The target is an OmpH family outer membrane protein from Neisseriaceae, possibly a single domain of it: MRILQKMMAAGVALTLMQGVYAQGVQKLGFISTERVYQEAKAAQSIVNRLDKEFAAQQNTLKALRAEGVKIEKKLGSSQLSAAERIKTEDEYKSLIASYNETSAIVSREYTLRRNEEFASIQEQANNIIRSIAKQQGYDLILQEAVYVDPKYDITDQVIKTLDRQ

The starting binder is a nanobody of 116 residues: QVQLVESGGGLVRTGGSLRLSCAASGSSLRIKIIKWYRQAPGLQREWIATINVDGSIYYASSVEGRFTGSRENEETVYLYLNNLEPEDTAVYYCEVVGLFTGESYWGQGTQVTVSS

Modelled complex:
């Protein structure tokens, strides 16, 4: 993604200036990185794998939240003795600490794993784009444009190649 | 049922100070989030402070440095209003919020009037 995004800014200006050449040997392509991440089966499968990978941690968070609701309702009643209330409030504070700690760890680890998986997809897509450019004689492939004729769009080709891997 | 009563409002001159109280009956505030709001005549209710369960406190920029929140005990929290200006004239409310349930309760408010 980083390489494709930076190529877009420089490539758009250069491509437009070069487009006035009379001989027309220039071959342009376009890739929608947004479509690659939305439509590639490899990218869609990342979310499913991460959901499975983090299922136990998510269940732990769900259980902590459910226990928190129970404790809050218990403390909201008038049924507790002074000693019972103090004990229950201590349990609640401990639960809050556990929930906050677990939630922070899970969020950080999920973000790291997601970034690792998507960085791998980006690297694979970049390699495919370079291979297509070499094999099919593209001079420039853009990732952002105000308008592109569909004949220049290689997004489907990249997605199809990525999904074969 | 939790009932909240704000008190400590009154008439004070510019530059004066007041201490507002939010007191619960039938419930502990120790494990609740406490929020303070005010509503001036003809305006929408404005958030001014949040007192978290862990004791951390956050303020709206309009009152930071002049207002100070604190927990007195398990049934009462305070809001100290210092260096009051006429623009601080409003009905002041406390809201008590359950962290996991999200259930909230409001008091009836206490009037603060700041004269020149």
């Amino acid at each position: 993604m980083r390489i494709l995004q930076k190529m877009m800014a420089a490539g758009v200006a250069l491509t437009l200036m070069q487009g006035v050449y009379a001989q027309g040997v220039q071959k342009l392509g376009f890739i929608s990185t947004e479509r690659v991440y939305q439509e590639a089966k490899a990218a869609q499968s990342i979310v499913n794998r991460l959901d499975k990978e983090f299922a136990a941690q998510q269940n732990t968070l769900k259980a902590l939240r459910a226990e928190g609701v129970k404790i809050e309702k218990k403390l909201g009643s008038s049924q507790l003795s002074a000693a019972e209330r103090i004990k229950t409030e201590d349990e609640y504070k401990s639960l809050i600490a556990s929930y906050n700690e677990t939630s922070a760890i899970v969020s950080r680890e999920y973000t790291l794993r997601r970034n690792e998986e998507f960085a791998s997809i980006q690297e694979q897509a970049n390699n495919i784009i370079r291979s297509i450019a070499k094999q099919q004689g593209y001079d420039l492939i853009l990732q952002e444009a105000v308008y592109v004729d569909p004949k220049y769009d290689i997004t489907d080709q990249v997605i199809k190649t990525l999904d074969r891997q | 049922q939790v009932q909240l009563v704000e008190s400590g409002g009154g008439l004070v001159r510019t530059g004066g100070s007041l201490r507002l109280s939010c007191a619960a009956s039938g419930s502990s505030l120790r494990i609740k989030i406490i929020k303070w709001y005010r509503q001036a005549p003809g305006l929408q209710r404005e958030w001014i402070a949040t007192i978290n369960v862990d004791g951390s406190i956050y303020y709206a920029s309009s009152v930071e440095g002049r207002f100070t929140g604190s927990r007195e005990n398990e049934e009462t929290v305070y809001l100290y209003l210092n260096n009051l200006e006429p623009e601080d004239t409003a009905v002041y409310y406390c809201e008590v919020v359950g962290l996991f349930t999200g259930e909230s309760y409001w008091g009836q408010g206490t009037q603060v009037t700041v004269s020149s």

The site lies on target helices and takes in L64, R65, G68, V69, E72, E89, Y92, K93, L95, I96 and Y99. Numbering runs sequentially along each chain, not by an antibody scheme. Every structure and outcome here is computed, with no affinity measurement behind it. Mutations are always in the nanobody, and each design is compared with the parent sequence, the best one so far.

What does V53→F + T101→E do? V53 in CDR2 grazes target I96, while T101 in CDR3 packs against target V69 and E72 and hydrogen-bonds to E72.

Prediction: The complex is about as stable as before, and the parent sequence stays. The design has no reliable pose. A glutamate near target E72 might be expected to repel it, so the lack of change is unexplained.

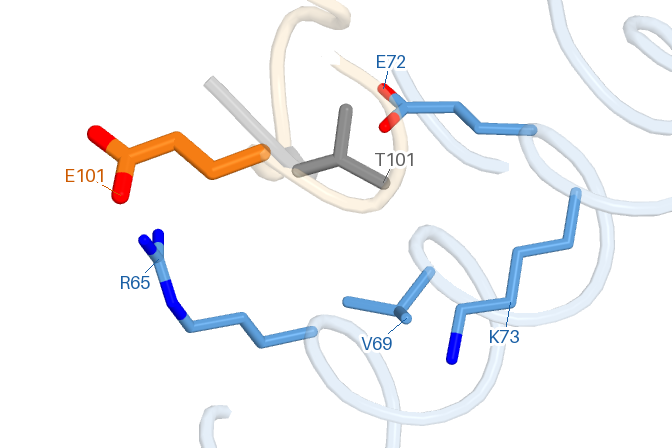
T101→E near target R65, V69, E72 and K73, with the old side chain gray, the new one orange and target residues blue. Dashes in these pictures mark polar contacts in a single prediction; the discussion ignores those that don't recur across predictions.

How does F100→T + T101→Y fare? Beside T101, the F100 ring lies against target R65, G68, V69, E72, Y92, I96 and Y99, and its backbone hydrogen-bonds to E72.

Prediction: The pair is expected to destabilize the complex, and its pose is uncertain. Threonine probably cannot cover the ring's broad patch, though the bulky tyrosine may also contribute.

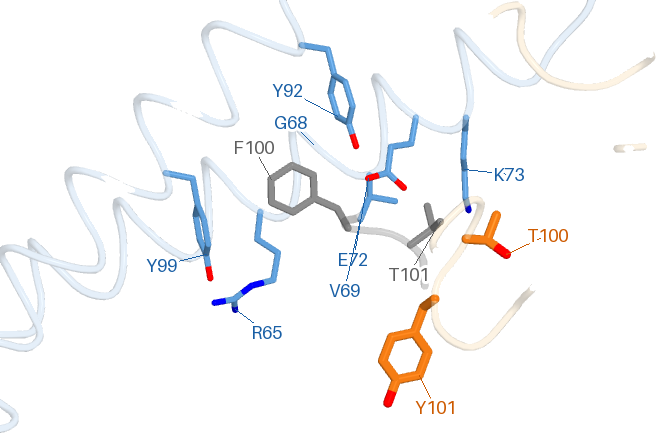
F100→T + T101→Y, laid onto the parent pose, with target R65, G68, V69, E72 and Y92.

What about T101→I + G102→S? T101 hydrogen-bonds to target E72, which the neighboring G102 only brushes.

Prediction: This design is predicted to destabilize the complex and has no dependable pose. Isoleucine lacks threonine's hydroxyl, but so did glutamate, so lost backbone freedom at 102 may matter too.

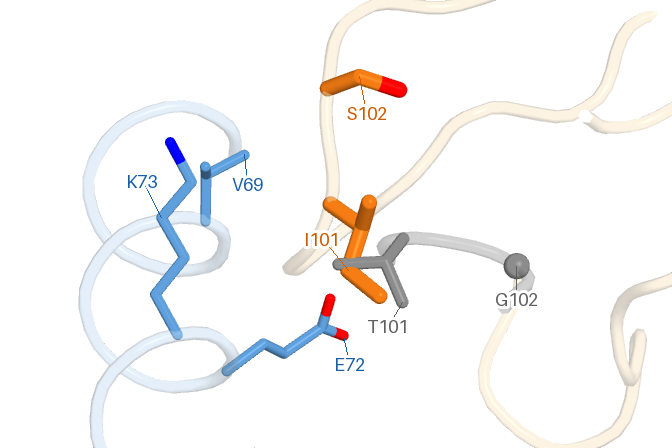
T101→I + G102→S beside target V69, E72 and K73.

What follows from L99→D + F100→H? L99 in CDR3 packs on target I96 and bonds to E72 through its backbone, and F100 covers the patch between target V69 and Y92.

Prediction: A less stable complex is expected, with no settled pose. Both replacements are more polar, which likely suits these largely nonpolar contacts poorly.

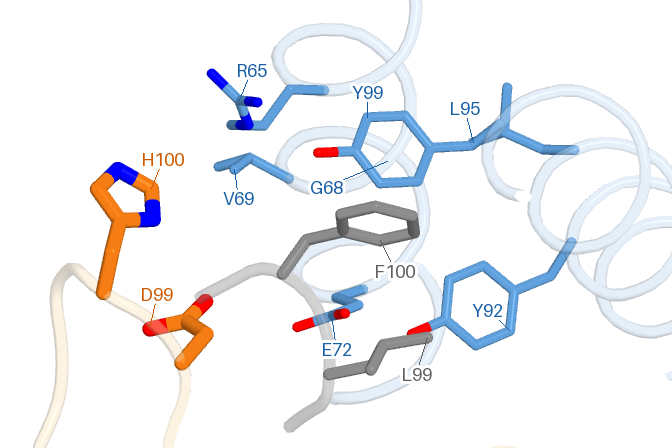
L99→D + F100→H on the parent pose, near target V69, E72, Y92 and Y99.

What happens with S28→E + F100→W? S28 in CDR1 makes a glancing contact with target E89, and F100 reaches target G68, Y92 and their neighbors.

Prediction: Together they are predicted to destabilize the complex. No clear pose emerges, but tryptophan may be too large for the patch, or the new glutamate may repel target E89.

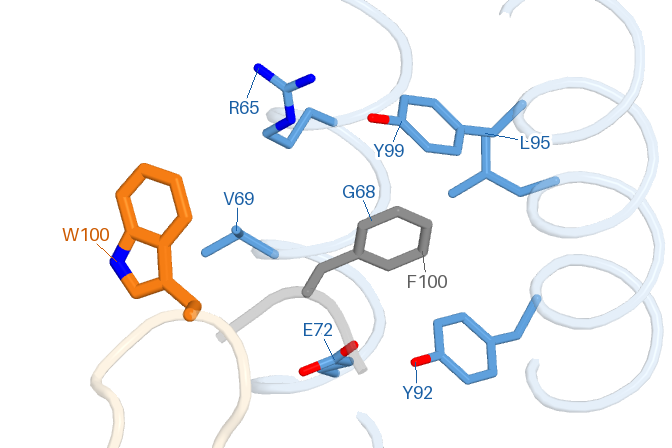
F100→W overlaid on the parent pose, among target R65, G68, V69, Y92 and Y99.

And S27→R + F100→Y? S27 in CDR1 skims target L75, while F100 packs broadly across the site.

Prediction: The modelled complex is destabilized and its pose unresolved. Tyrosine adds only a hydroxyl, which could be costly to bury, but the arginine could equally be responsible.

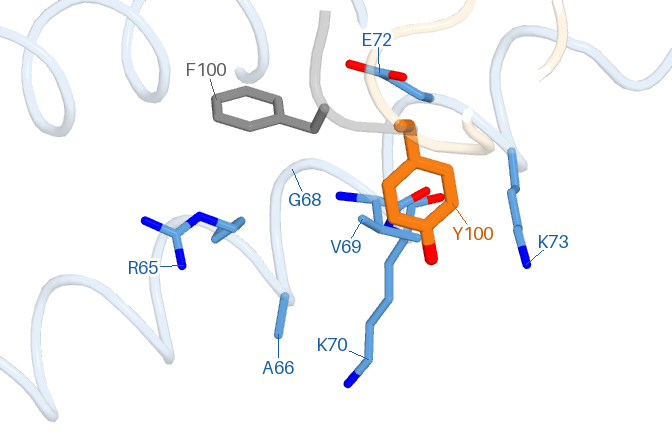
F100→Y placed on the parent pose, near target R65, G68, V69 and E72.

Where does R30→V + F100→P lead? R30 in CDR1 forms a salt bridge with target E89 and sits near the like-charged K93. F100 supplies both ring packing and a backbone bond to target E72.

Prediction: It leads to a complex computed to be less stable, without a trustworthy pose. Valine cannot form a salt bridge, and proline has neither an aromatic ring nor a backbone NH, so either could do the harm.

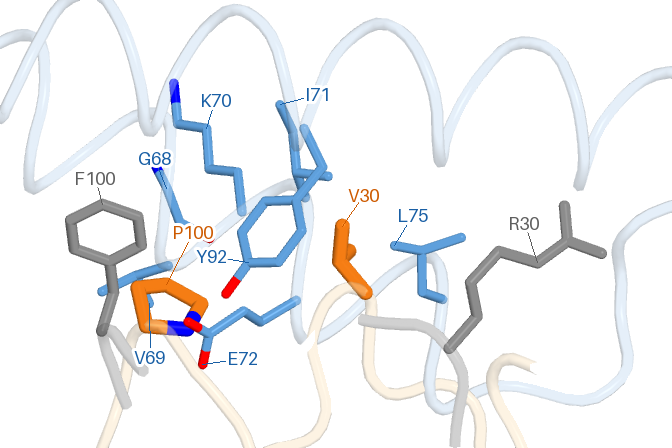
R30→V + F100→P on the parent pose, with target G68, V69, E72, L75 and Y92.

What does G98→L do alone? G98 in CDR3 has only fleeting contact with target E72.

Prediction: Leucine is predicted to stabilize the complex, and this design becomes the parent sequence. L98 packs on target E72 and the pose shifts. Nanobody I31 gains target I96 and leaves E89, while R30 loses its E89 salt bridge and moves away from K93. The added packing, probably along the carbon stem of E72, seems to outweigh the lost bridge.

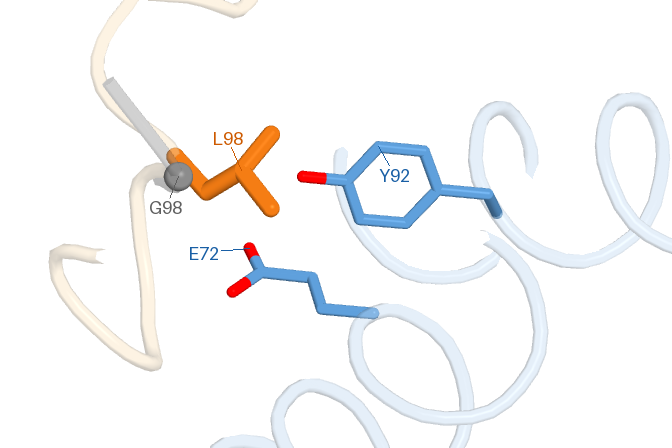
G98→L beside target E72 and Y92.

How does L98→E compare? The leucine it replaces rests against target E72.

Prediction: This mutation is expected to destabilize the complex, leaving no firm pose. It probably trades nonpolar packing for repulsion between two carboxylates.

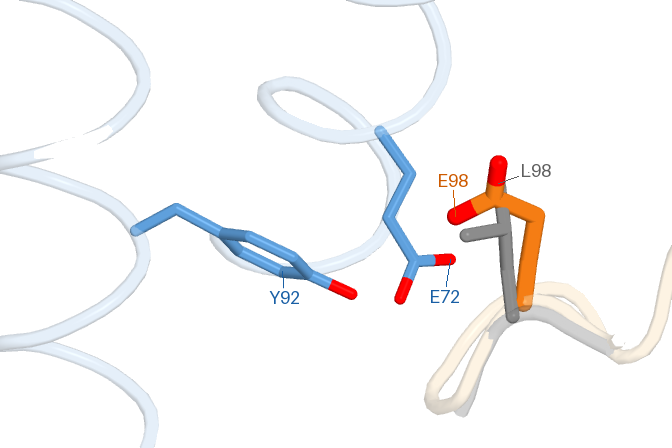
L98→E with target E72 and Y92.

What comes of S28→D + L98→V? S28 lightly touches target E89, and L98 packs on target E72.

Prediction: The pair is predicted to destabilize the complex greatly, and the pose is uncertain. Valine may be too short to pack as leucine does, and aspartate may repel target E89. Their effects cannot be separated.

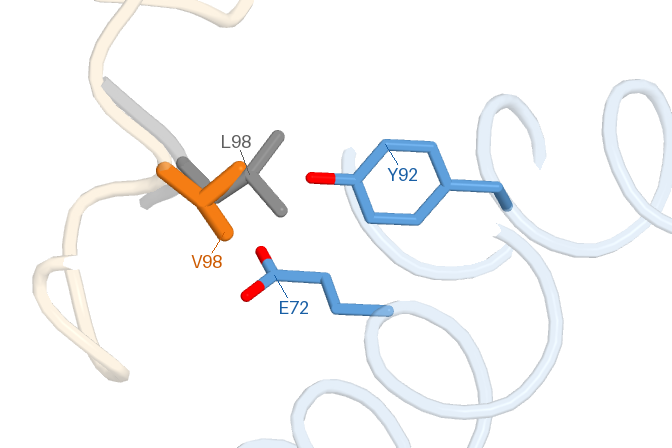
L98→V laid onto the parent pose, near target E72 and Y92.

What is the effect of G26→M + T101→H? G26 in CDR1 has no lasting target contact, whereas T101 packs on target V69 and hydrogen-bonds to E72.

Prediction: Computed stability falls, and no pose is well defined. Histidine's ring may fit poorly there, although replacing glycine could also disturb CDR1.

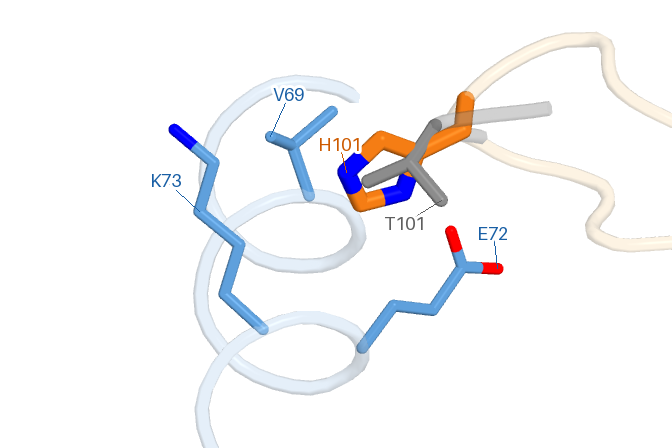
T101→H near target V69, E72 and K73.

How does I31→L + L99→V turn out? I31 in CDR1 packs on target Y92 and I96. L99 also meets I96, and its backbone bonds to target E72.

Prediction: These mutations are predicted to stabilize the complex greatly, and both join the parent sequence. L31 packs on target Y92 and K93, V99 keeps the contacts of L99, and nanobody R30 regains its salt bridge with E89. The reshaped nonpolar side chains may let both loops seat better, but neither mutation can be credited alone.

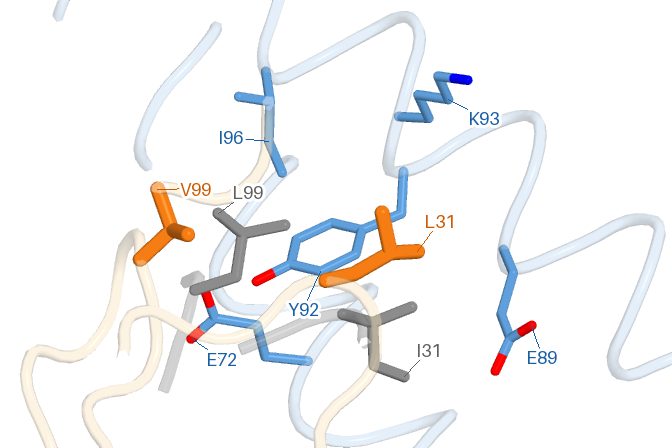
I31→L + L99→V, with the old binder laid onto the new pose, near target E72, E89, Y92, K93 and I96.

What about L98→R + F100→D? In this parent sequence, L98 just grazes target E72, and the F100 patch also includes target L95.

Prediction: A large destabilization of the complex is expected, with no reliable pose. Aspartate likely forfeits the ring's packing and puts a negative charge near target E72. Any attraction between arginine and E72 does not appear to compensate.

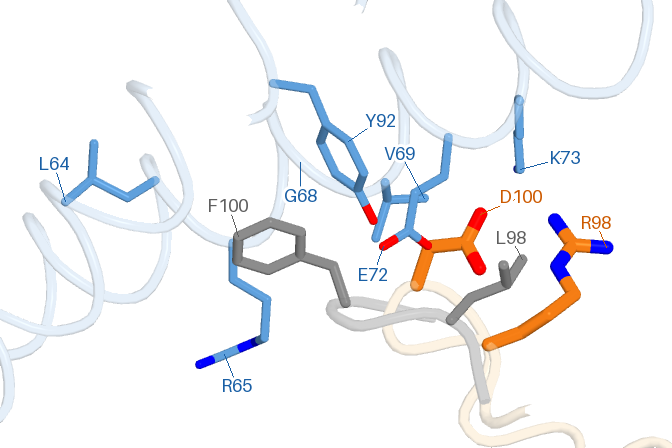
L98→R + F100→D on the parent pose, with target R65, G68, V69, E72 and Y92.

What does Y58→E + T101→S bring? Y58 in CDR2 makes no consistent contact with the target. T101 packs on target V69 and bonds to E72 through backbone and side chain.

Prediction: The pair is predicted to stabilize the complex and is carried forward. S101 keeps the same contacts, suggesting that a hydroxyl without threonine's methyl suffices, and E58 still has no steady partner. The contacts do not explain the gain.

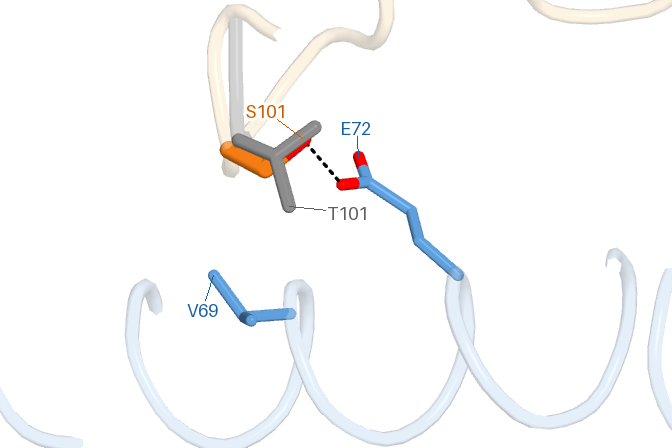
T101→S beside target V69 and E72.

How does R30→K + V99→Y fare? R30 pairs with target E89 close to K93, while V99 packs on target I96 and bonds to E72 by its backbone.

Prediction: The modelled stability is essentially unchanged, so the parent sequence stays. K30 keeps the salt bridge and is clear of target K93. The new tyrosine retains valine's contacts, packs on target Y99 and hydrogen-bonds to target N100. Extra contacts evidently need not yield a predicted gain.

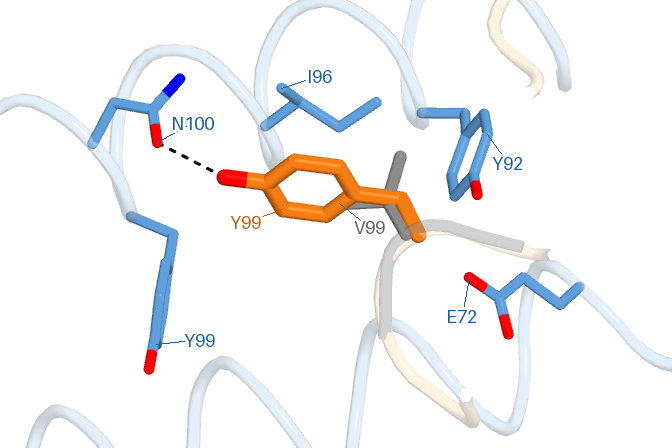
V99→Y among target E72, Y92, I96, Y99 and N100.

The best design overall carries I31→L + Y58→E + G98→L + L99→V + T101→S. It is predicted to form a much more stable complex than the starting nanobody, with moderate confidence in the interface.

Its sequence is: QVQLVESGGGLVRTGGSLRLSCAASGSSLRLKIIKWYRQAPGLQREWIATINVDGSIEYASSVEGRFTGSRENEETVYLYLNNLEPEDTAVYYCEVVLVFSGESYWGQGTQVTVSS

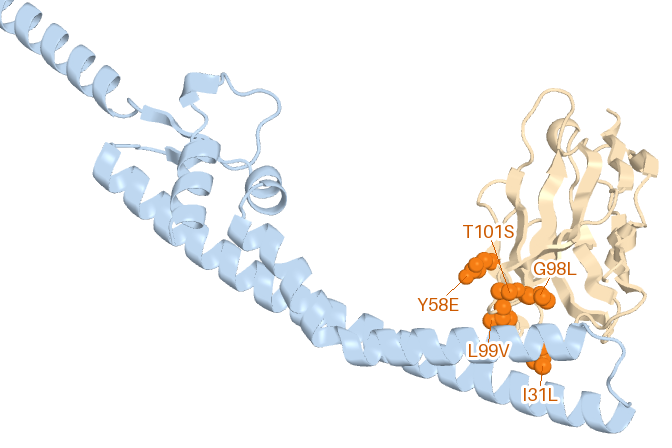
The whole final complex, with the target pale blue, the nanobody pale orange and the changed side chains as orange spheres.

What does this target want from a binder? The predictions favor a CDR3 whose backbone at 99 to 101 hydrogen-bonds to target E72, with phenylalanine at 100 spanning the patch from target R65 to Y99. Every design replacing F100 fares worse, even with another aromatic, though each carries a second mutation. Around that ring, they favor leucine at 98 against target E72, valine or perhaps tyrosine at 99 against target I96, and a small hydroxyl side chain at 101. In CDR1, they favor leucine at 31 on target Y92 and K93, and a positive charge at 30 facing target E89.

The clearest thing to avoid is glutamate at 98. On the evidence of paired mutations, the predictions also disfavor valine or arginine at 98, aspartate at 99, acidic residues at 28 and most larger side chains at 101, where glutamate is an unexplained exception.